The target was methanogenesis marker 6 protein.

Target sequence: MGIETRVIVISPDSEITPEQLKSRLLALISEDKSMASSDVIVKETCFGALIEGEGQKLRVIVEAVRVIDTNGIFSKVRGFPIGDPRICRATRKGGPRPGFHQLELESRLLPAVRKALDKI

Starting binder sequence: DEEELEEALEEYVELLEKKQYRKAIETIRRIRKLLRKLGFSEDIVERFEEQRKKVEMILAIAEAMKALGIHFNN

This is the structural model for those sequences.
């Protein structure tokens, strides 16, 4: 089973919104006939998006979508499927979950990461 | 610690501006270590590894030009 889930995080200083990211992801999926919409799941989050599908296809999508803000969009493989209550806190009213705390930490420091990466 | 990472990122920017490439390479190694310690994605760690490779190339060129200049001054 080659199904994996990726977290896509938008730096808080990026002009890209989660809605724009989702729209671009859906467009990329529709352009590739091998990636019919039922093969890849996209869920909007407060920090960006979650995508789930065949790992090779997800890598292609992630590389293609990063160009809309190269040093402001990052991805991470995670071990939990979409809908796992331990990590869906960003889309629910309530306190943070462990995965949400890590995303929150990353979000605070990503502007400094972008500034450093932009120097070269 | 997140404060240490922020300081290292700022130091890296300053070292590049001062063209202190050897020190910038050391700082990149510290940044990558801190990123992993704090659980940042390997995507970001890999991007700083690519930065390190670029800075090492710049340093190697700068050292070669200095050696050539020393040779011609003789």
């Amino acid at each position: 089973m080659g199904i994996e889930t990726r977290v896509i995080v938008i730096s808080p200083d990026s002009e890209i919104t989660p809605e724009q990211l989702k729209s671009r992801l859906l467009a990329l999926i529709s352009e590739d006939k091998s990636m019919a919409s039922s093969d890849v799941i996209v869920k909007e989050t407060c920090f960006g998006a979650l995508i789930e599908g065949e790992g090779q296809k997800l890598r292609v999508i992630v590389e293609a979508v990063r160009v809309i803000d190269t040093n402001g969009i990052f991805s991470k493989v995670r071990g939990f499927p979409i809908g796992d209550p331990r990590i869906c806190r960003a889309t629910r009213k309530g306190g943070p979950r462990p995965g949400f705390h890590q995303l929150e930490l990353e979000s605070r420091l990503l502007p400094a990461v972008r500034k450093a990466l932009d120097k070269i | 610690d997140e404060e240490e990472l922020e300081e290292a990122l700022e130091e890296y920017v300053e070292l590049l501006e001062k063209k202190q490439y050897r020190k910038a390479i050391e700082t990149i190694r510290r940044i990558r270590k801190l990123l992993r310690k704090l659980g940042f994605s390997e995507d970001i760690v890999e991007r700083f590894e690519e930065q390190r490779k670029k800075v090492e190339m710049i340093l190697a060129i700068a050292e070669a030009m200095k050696a050539l200049g020393i040779h011609f001054n003789n």

All complex structures were predicted, and effects on binding were computed from them rather than measured.

## Mutant 1

The first substitutions were L16->R/I44->K. Binder L16 had rested against target K119 and I120, and binder I44 against target F74. The pair was predicted to be severely deleterious. No reliable binding arrangement emerged, perhaps because charges had replaced two hydrophobic contacts. The starting design remained the template, the best design so far.

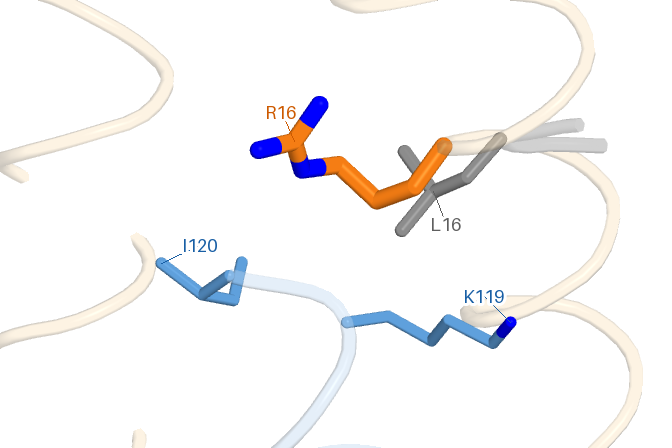
Binder L16->R near target K119 and I120, with the old side chain gray, the new one orange and target residues blue. Only one of the repeated predictions is pictured each time, with dashes for its possible hydrogen bonds; the text goes by what most predictions agree on, which may be fewer bonds.

## Mutant 2

In D1->S/L16->M, binder D1 had no stable partner, while L16 again started beside target K119 and I120. Predicted affinity increased, and this became the template. S1 stayed free and M16 touched only K119, but binder Y12, V13 and Q51 gained contacts along target K115 to K119. Flexible methionine may have let its neighbors settle, although neither substitution was tested alone.

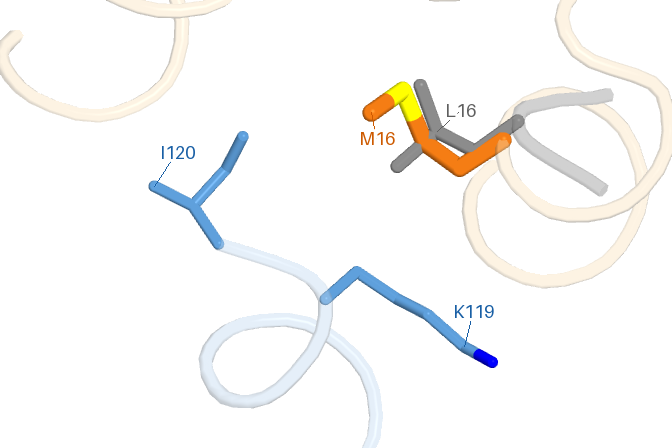
Binder L16->M beside target K119 and I120.

## Mutant 3

Next came L9->Y/M16->W. Binder L9 had packed against target A112 and V113, and M16 against K119. The mutant scored far below the template. Both rings kept those partners and W16 added I120, but binder G39 and Q51 each lost a hydrogen bond. Extra bulk on the first helix may have shifted the fit.

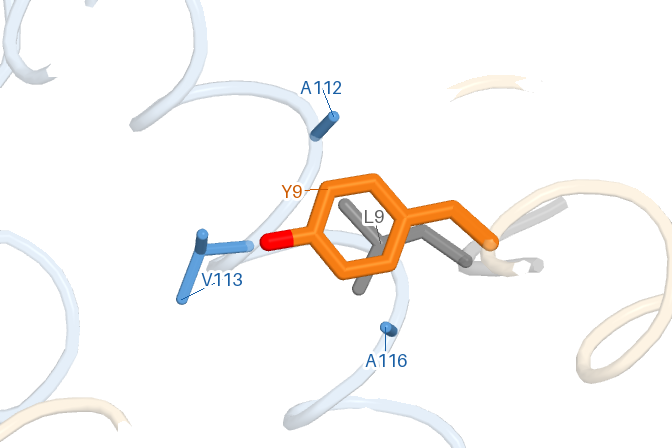
Binder L9->Y with target A112, V113 and A116.

## Mutant 4

L9->K/Q51->W changed that same leucine and binder Q51, which had hydrogen-bonded to the backbone of target A116 and L117 and touched L117 and I120. This was a much poorer predicted binder. It could not be placed with confidence, so a buried charge and lost glutamine bonds were only possible explanations.

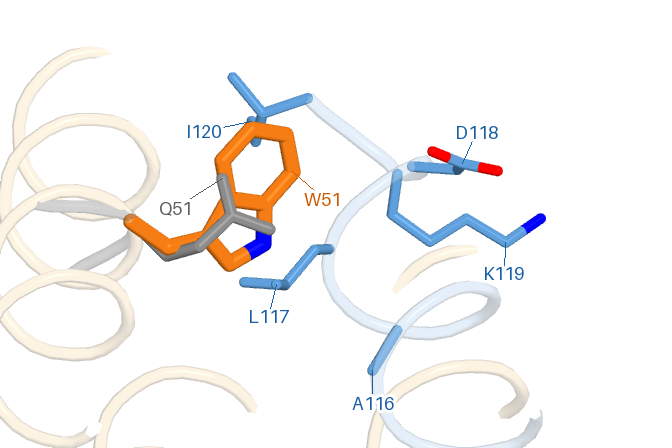
Binder Q51->W, overlaid on the template's pose, near target A116 to I120.

## Mutant 5

L9->V shortened the binder side chain facing target A112 and V113. It was predicted to be neutral and was not kept. Valine touched A112, K115 and A116, and binder E10 gained a salt bridge to K115, while some other contacts disappeared. A smaller aliphatic residue apparently suited this patch about equally well.

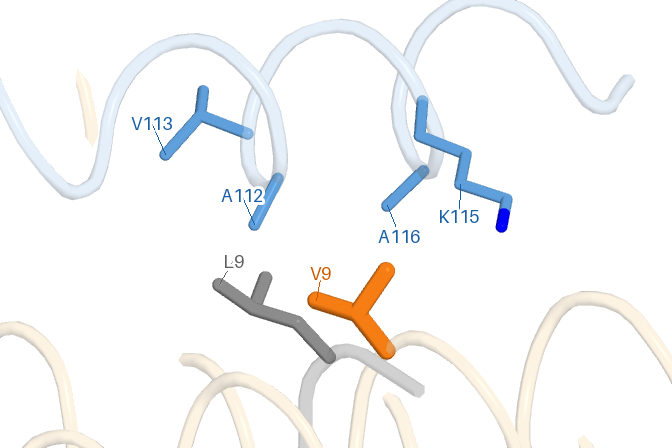
Binder L9->V among target A112, V113, K115 and A116.

## Mutant 6

R32->M altered a residue on the binder's second helix with no lasting target contact. Predicted affinity was essentially unchanged, and the template stayed. Methionine found no partner either, as expected for a position outside the interface.

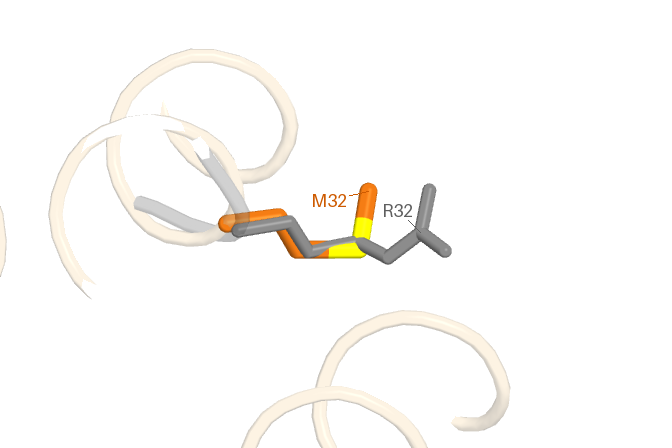
Binder R32->M, with no target residue near enough to draw.

## Mutant 7

Before S41->F/K54->R, binder loop residue S41 had hydrogen-bonded to the backbone of target S75 and touched K76, while K54 lay against target I120. The pair was predicted to be tolerated, without displacing the template. F41 spread over target V9, F74, S75, K76, L103 and E106, and R54 retained I120. Lost hydrogen bonds, including those to S75 and K76, may have offset the added packing.

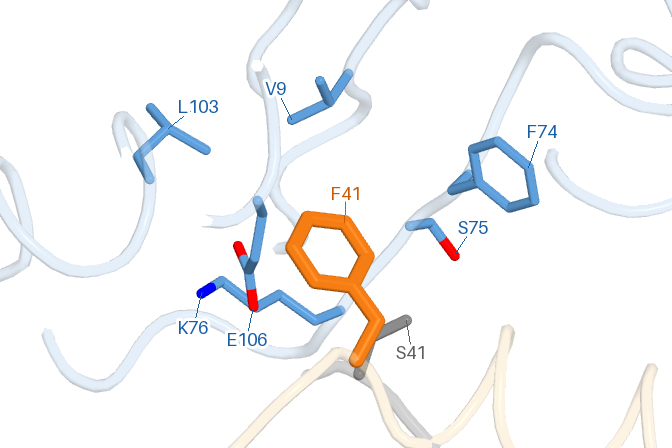
Binder S41->F with target V9, F74, S75, K76, L103 and E106.

## Mutant 8

K54->Y/V55->F replaced neighbors on the binder's third helix that had both touched target I120. Predicted affinity decreased. Neither ring held a steady contact, and binder F48 lost target V113, suggesting that the aromatic pair fitted this end of the interface poorly.

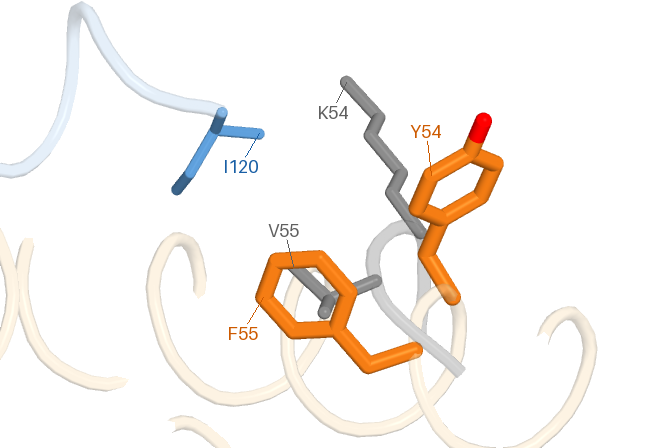
Binder K54->Y/V55->F near target I120.

## Mutant 9

V13->D/I44->V involved binder V13, which had met target K115, A116 and K119, and I44, which had met F74. The mutant scored about level with the template and was set aside. D13 retained both lysines, and V44 still reached F74. Favorable charge near the lysines may have compensated for losing A116.

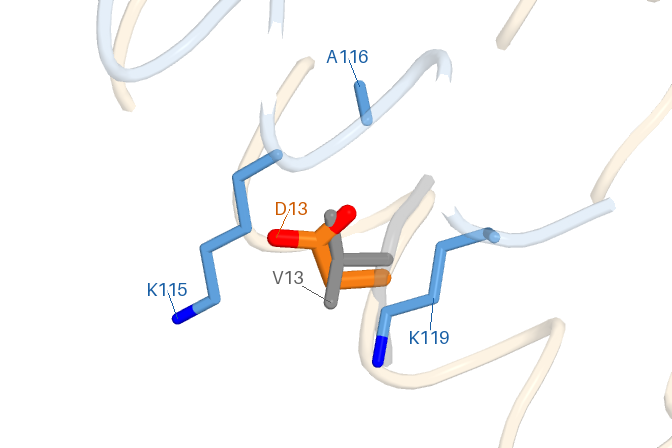
Binder V13->D beside target K115, A116 and K119.

## Mutant 10

In E2->L/Q51->F, binder E2 had touched target L105 and formed a salt bridge with R108, while Q51 had bonded to the A116 and L117 backbone. The combination was predicted to be highly damaging. L2 lay against L105 and L109, and F51 against L117, but those polar bonds were gone. Hydrophobic contact apparently could not replace them at one or both positions.

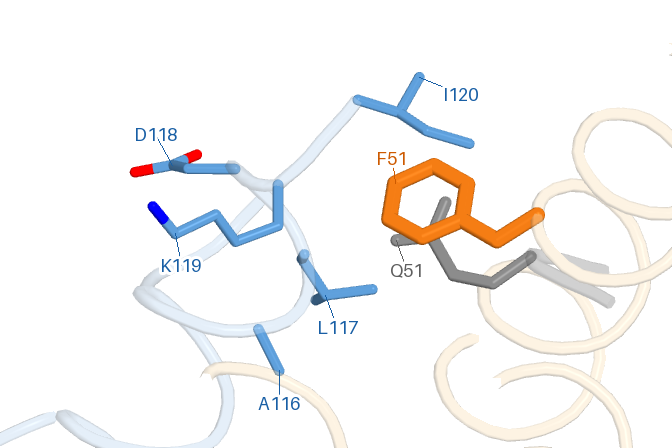
Binder Q51->F near target A116 to I120.

## Mutant 11

M16->W/I44->A enlarged the binder residue against target K119 and shrank the one against F74. The result was a poorer predicted binder. W16 added I120 and A44 still touched F74, but binder S41 and Q51 each lost a bond to the target backbone. Either size change could have disturbed the fit.

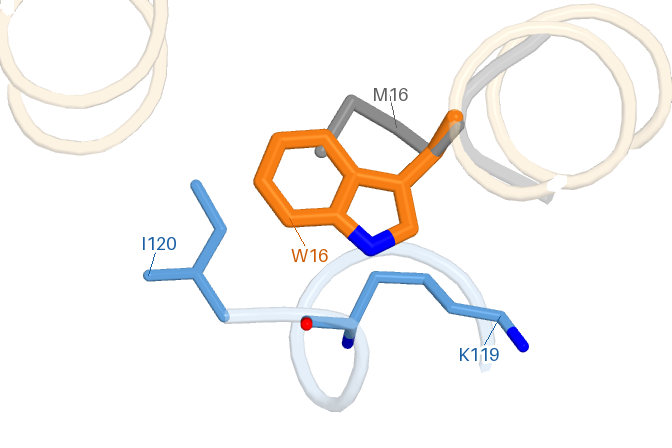
Binder M16->W with target K119 and I120.

## Mutant 12

R47->L replaced an arginine on the binder's third helix. It had packed against target R66, F74 and L117 and hydrogen-bonded to the backbone of T70 and I73, with its positive charge near that of R66. The substitution was predicted to be beneficial and entered the template.

Leucine touched only L117. Elsewhere, binder F40 gained target L110, M16 reached I120, and Y12 bonded to the K119 backbone. Relief of charge repulsion probably outweighed the loss of arginine's hydrogen bonds.

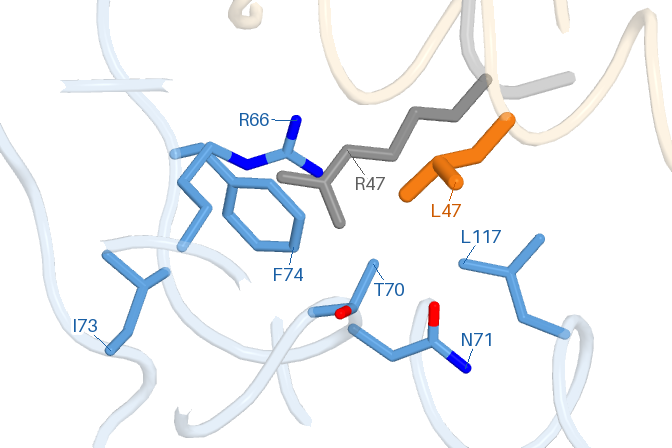
Binder R47->L with target R66, T70, N71, I73, F74 and L117.

## Mutant 13

D43->Y changed a binder aspartate that had formed a salt bridge with target R66, bonded to the S75 backbone and touched F74. Predicted affinity fell sharply from that of the new template. Tyrosine hydrogen-bonded to target E63 and R66 and still met F74, but the salt bridge and S75 bond vanished. This site seemed to favor a compact, negatively charged group.

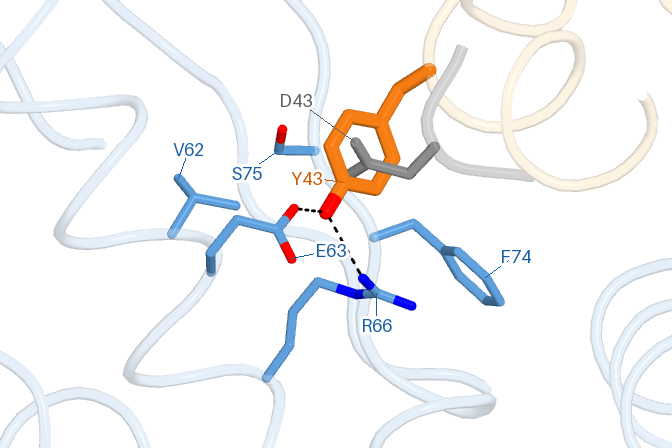
Binder D43->Y among target V62, E63, R66, F74 and S75.

## Mutant 14

Before M16->E/Q51->M, binder M16 had contacted target K119 and I120, and Q51 had bonded to the backbone of L117 and K119. The mutant scored far below the template. E16 kept only K119, while M51 touched L117 and I120 without hydrogen bonds. Every mutant lacking Q51 fared much worse, which pointed to its amide, although each carried a second substitution.

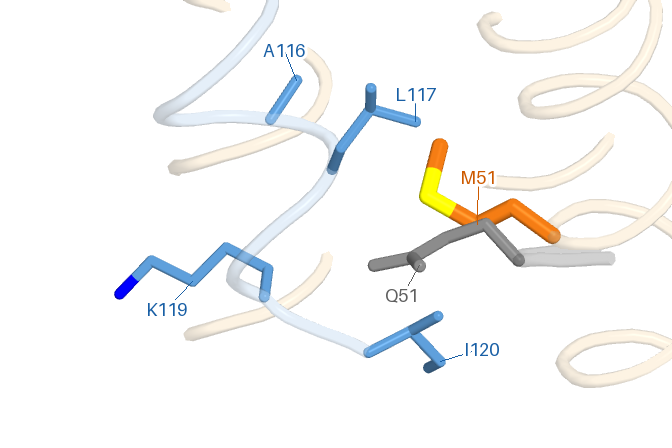
Binder Q51->M beside target A116, L117, K119 and I120.

## Mutant 15

K54->L exchanged the binder lysine lying against target I120. It was predicted to be deleterious. Leucine kept that contact, while farther away binder F40 lost target L105 and L110, and S41 changed partners. The local contacts did not explain the decline.

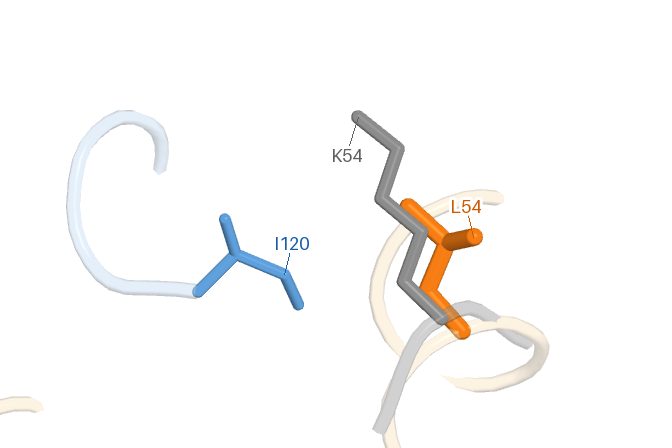
Binder K54->L next to target I120.

## Mutant 16

E2->P removed the binder glutamate that had touched target L105 and paired with R108. The substitution was predicted to be neutral and was not adopted. Proline, often accommodated at the start of a helix, retained L105, so the salt bridge appeared dispensable. That also hinted that Q51->F had been the costlier half of mutant 10.

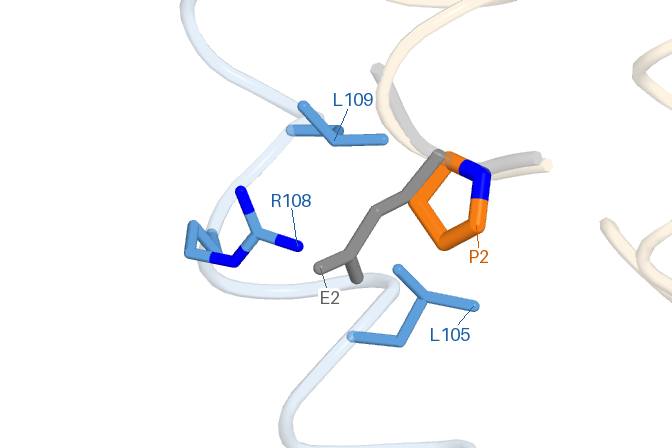
Binder E2->P near target L105, R108 and L109.

## What the predictions favored

The best design was mutant 12, carrying D1->S/L16->M/R47->L. It was a far better predicted binder than the start, and its interface was modelled with confidence.

Final binder sequence: SEEELEEALEEYVELMEKKQYRKAIETIRRIRKLLRKLGFSEDIVELFEEQRKKVEMILAIAEAMKALGIHFNN

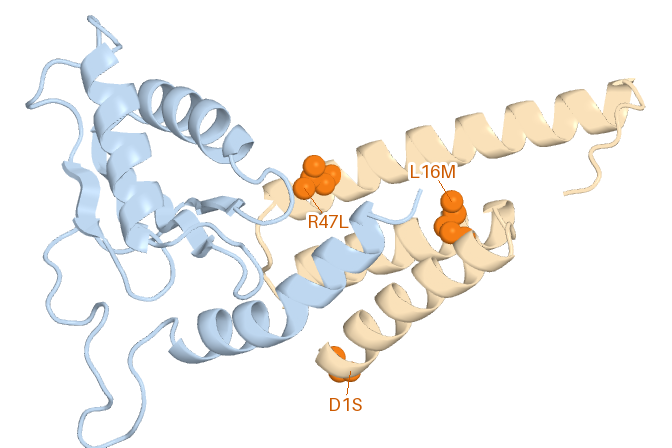
The final complex, with the target pale blue, the binder pale orange and the substituted side chains as orange spheres.

The predictions favored a largely hydrophobic binder face along the target stretch from L105 to I120. Binder F40 covered L105, L109 and L110, and F48 covered V113, A116 and L117, though neither was varied. Binder position 9 accepted leucine or valine, methionine served at 16, and leucine was preferred to arginine at 47, near target R66.

Polar anchors flanked this face: binder D43 for target R66 and the S75 backbone, and probably Q51 for the backbone of L117 and K119. At binder position 54, the long, basic lysine or arginine appeared suitable.

The predictions argued against trading those polar residues for hydrophobic ones, even where packing was kept. More tentatively, because the evidence came from paired substitutions, they disfavored charges or large rings at binder positions 9 and 16, and lysine or alanine at 44, where isoleucine or valine sat comfortably against target F74.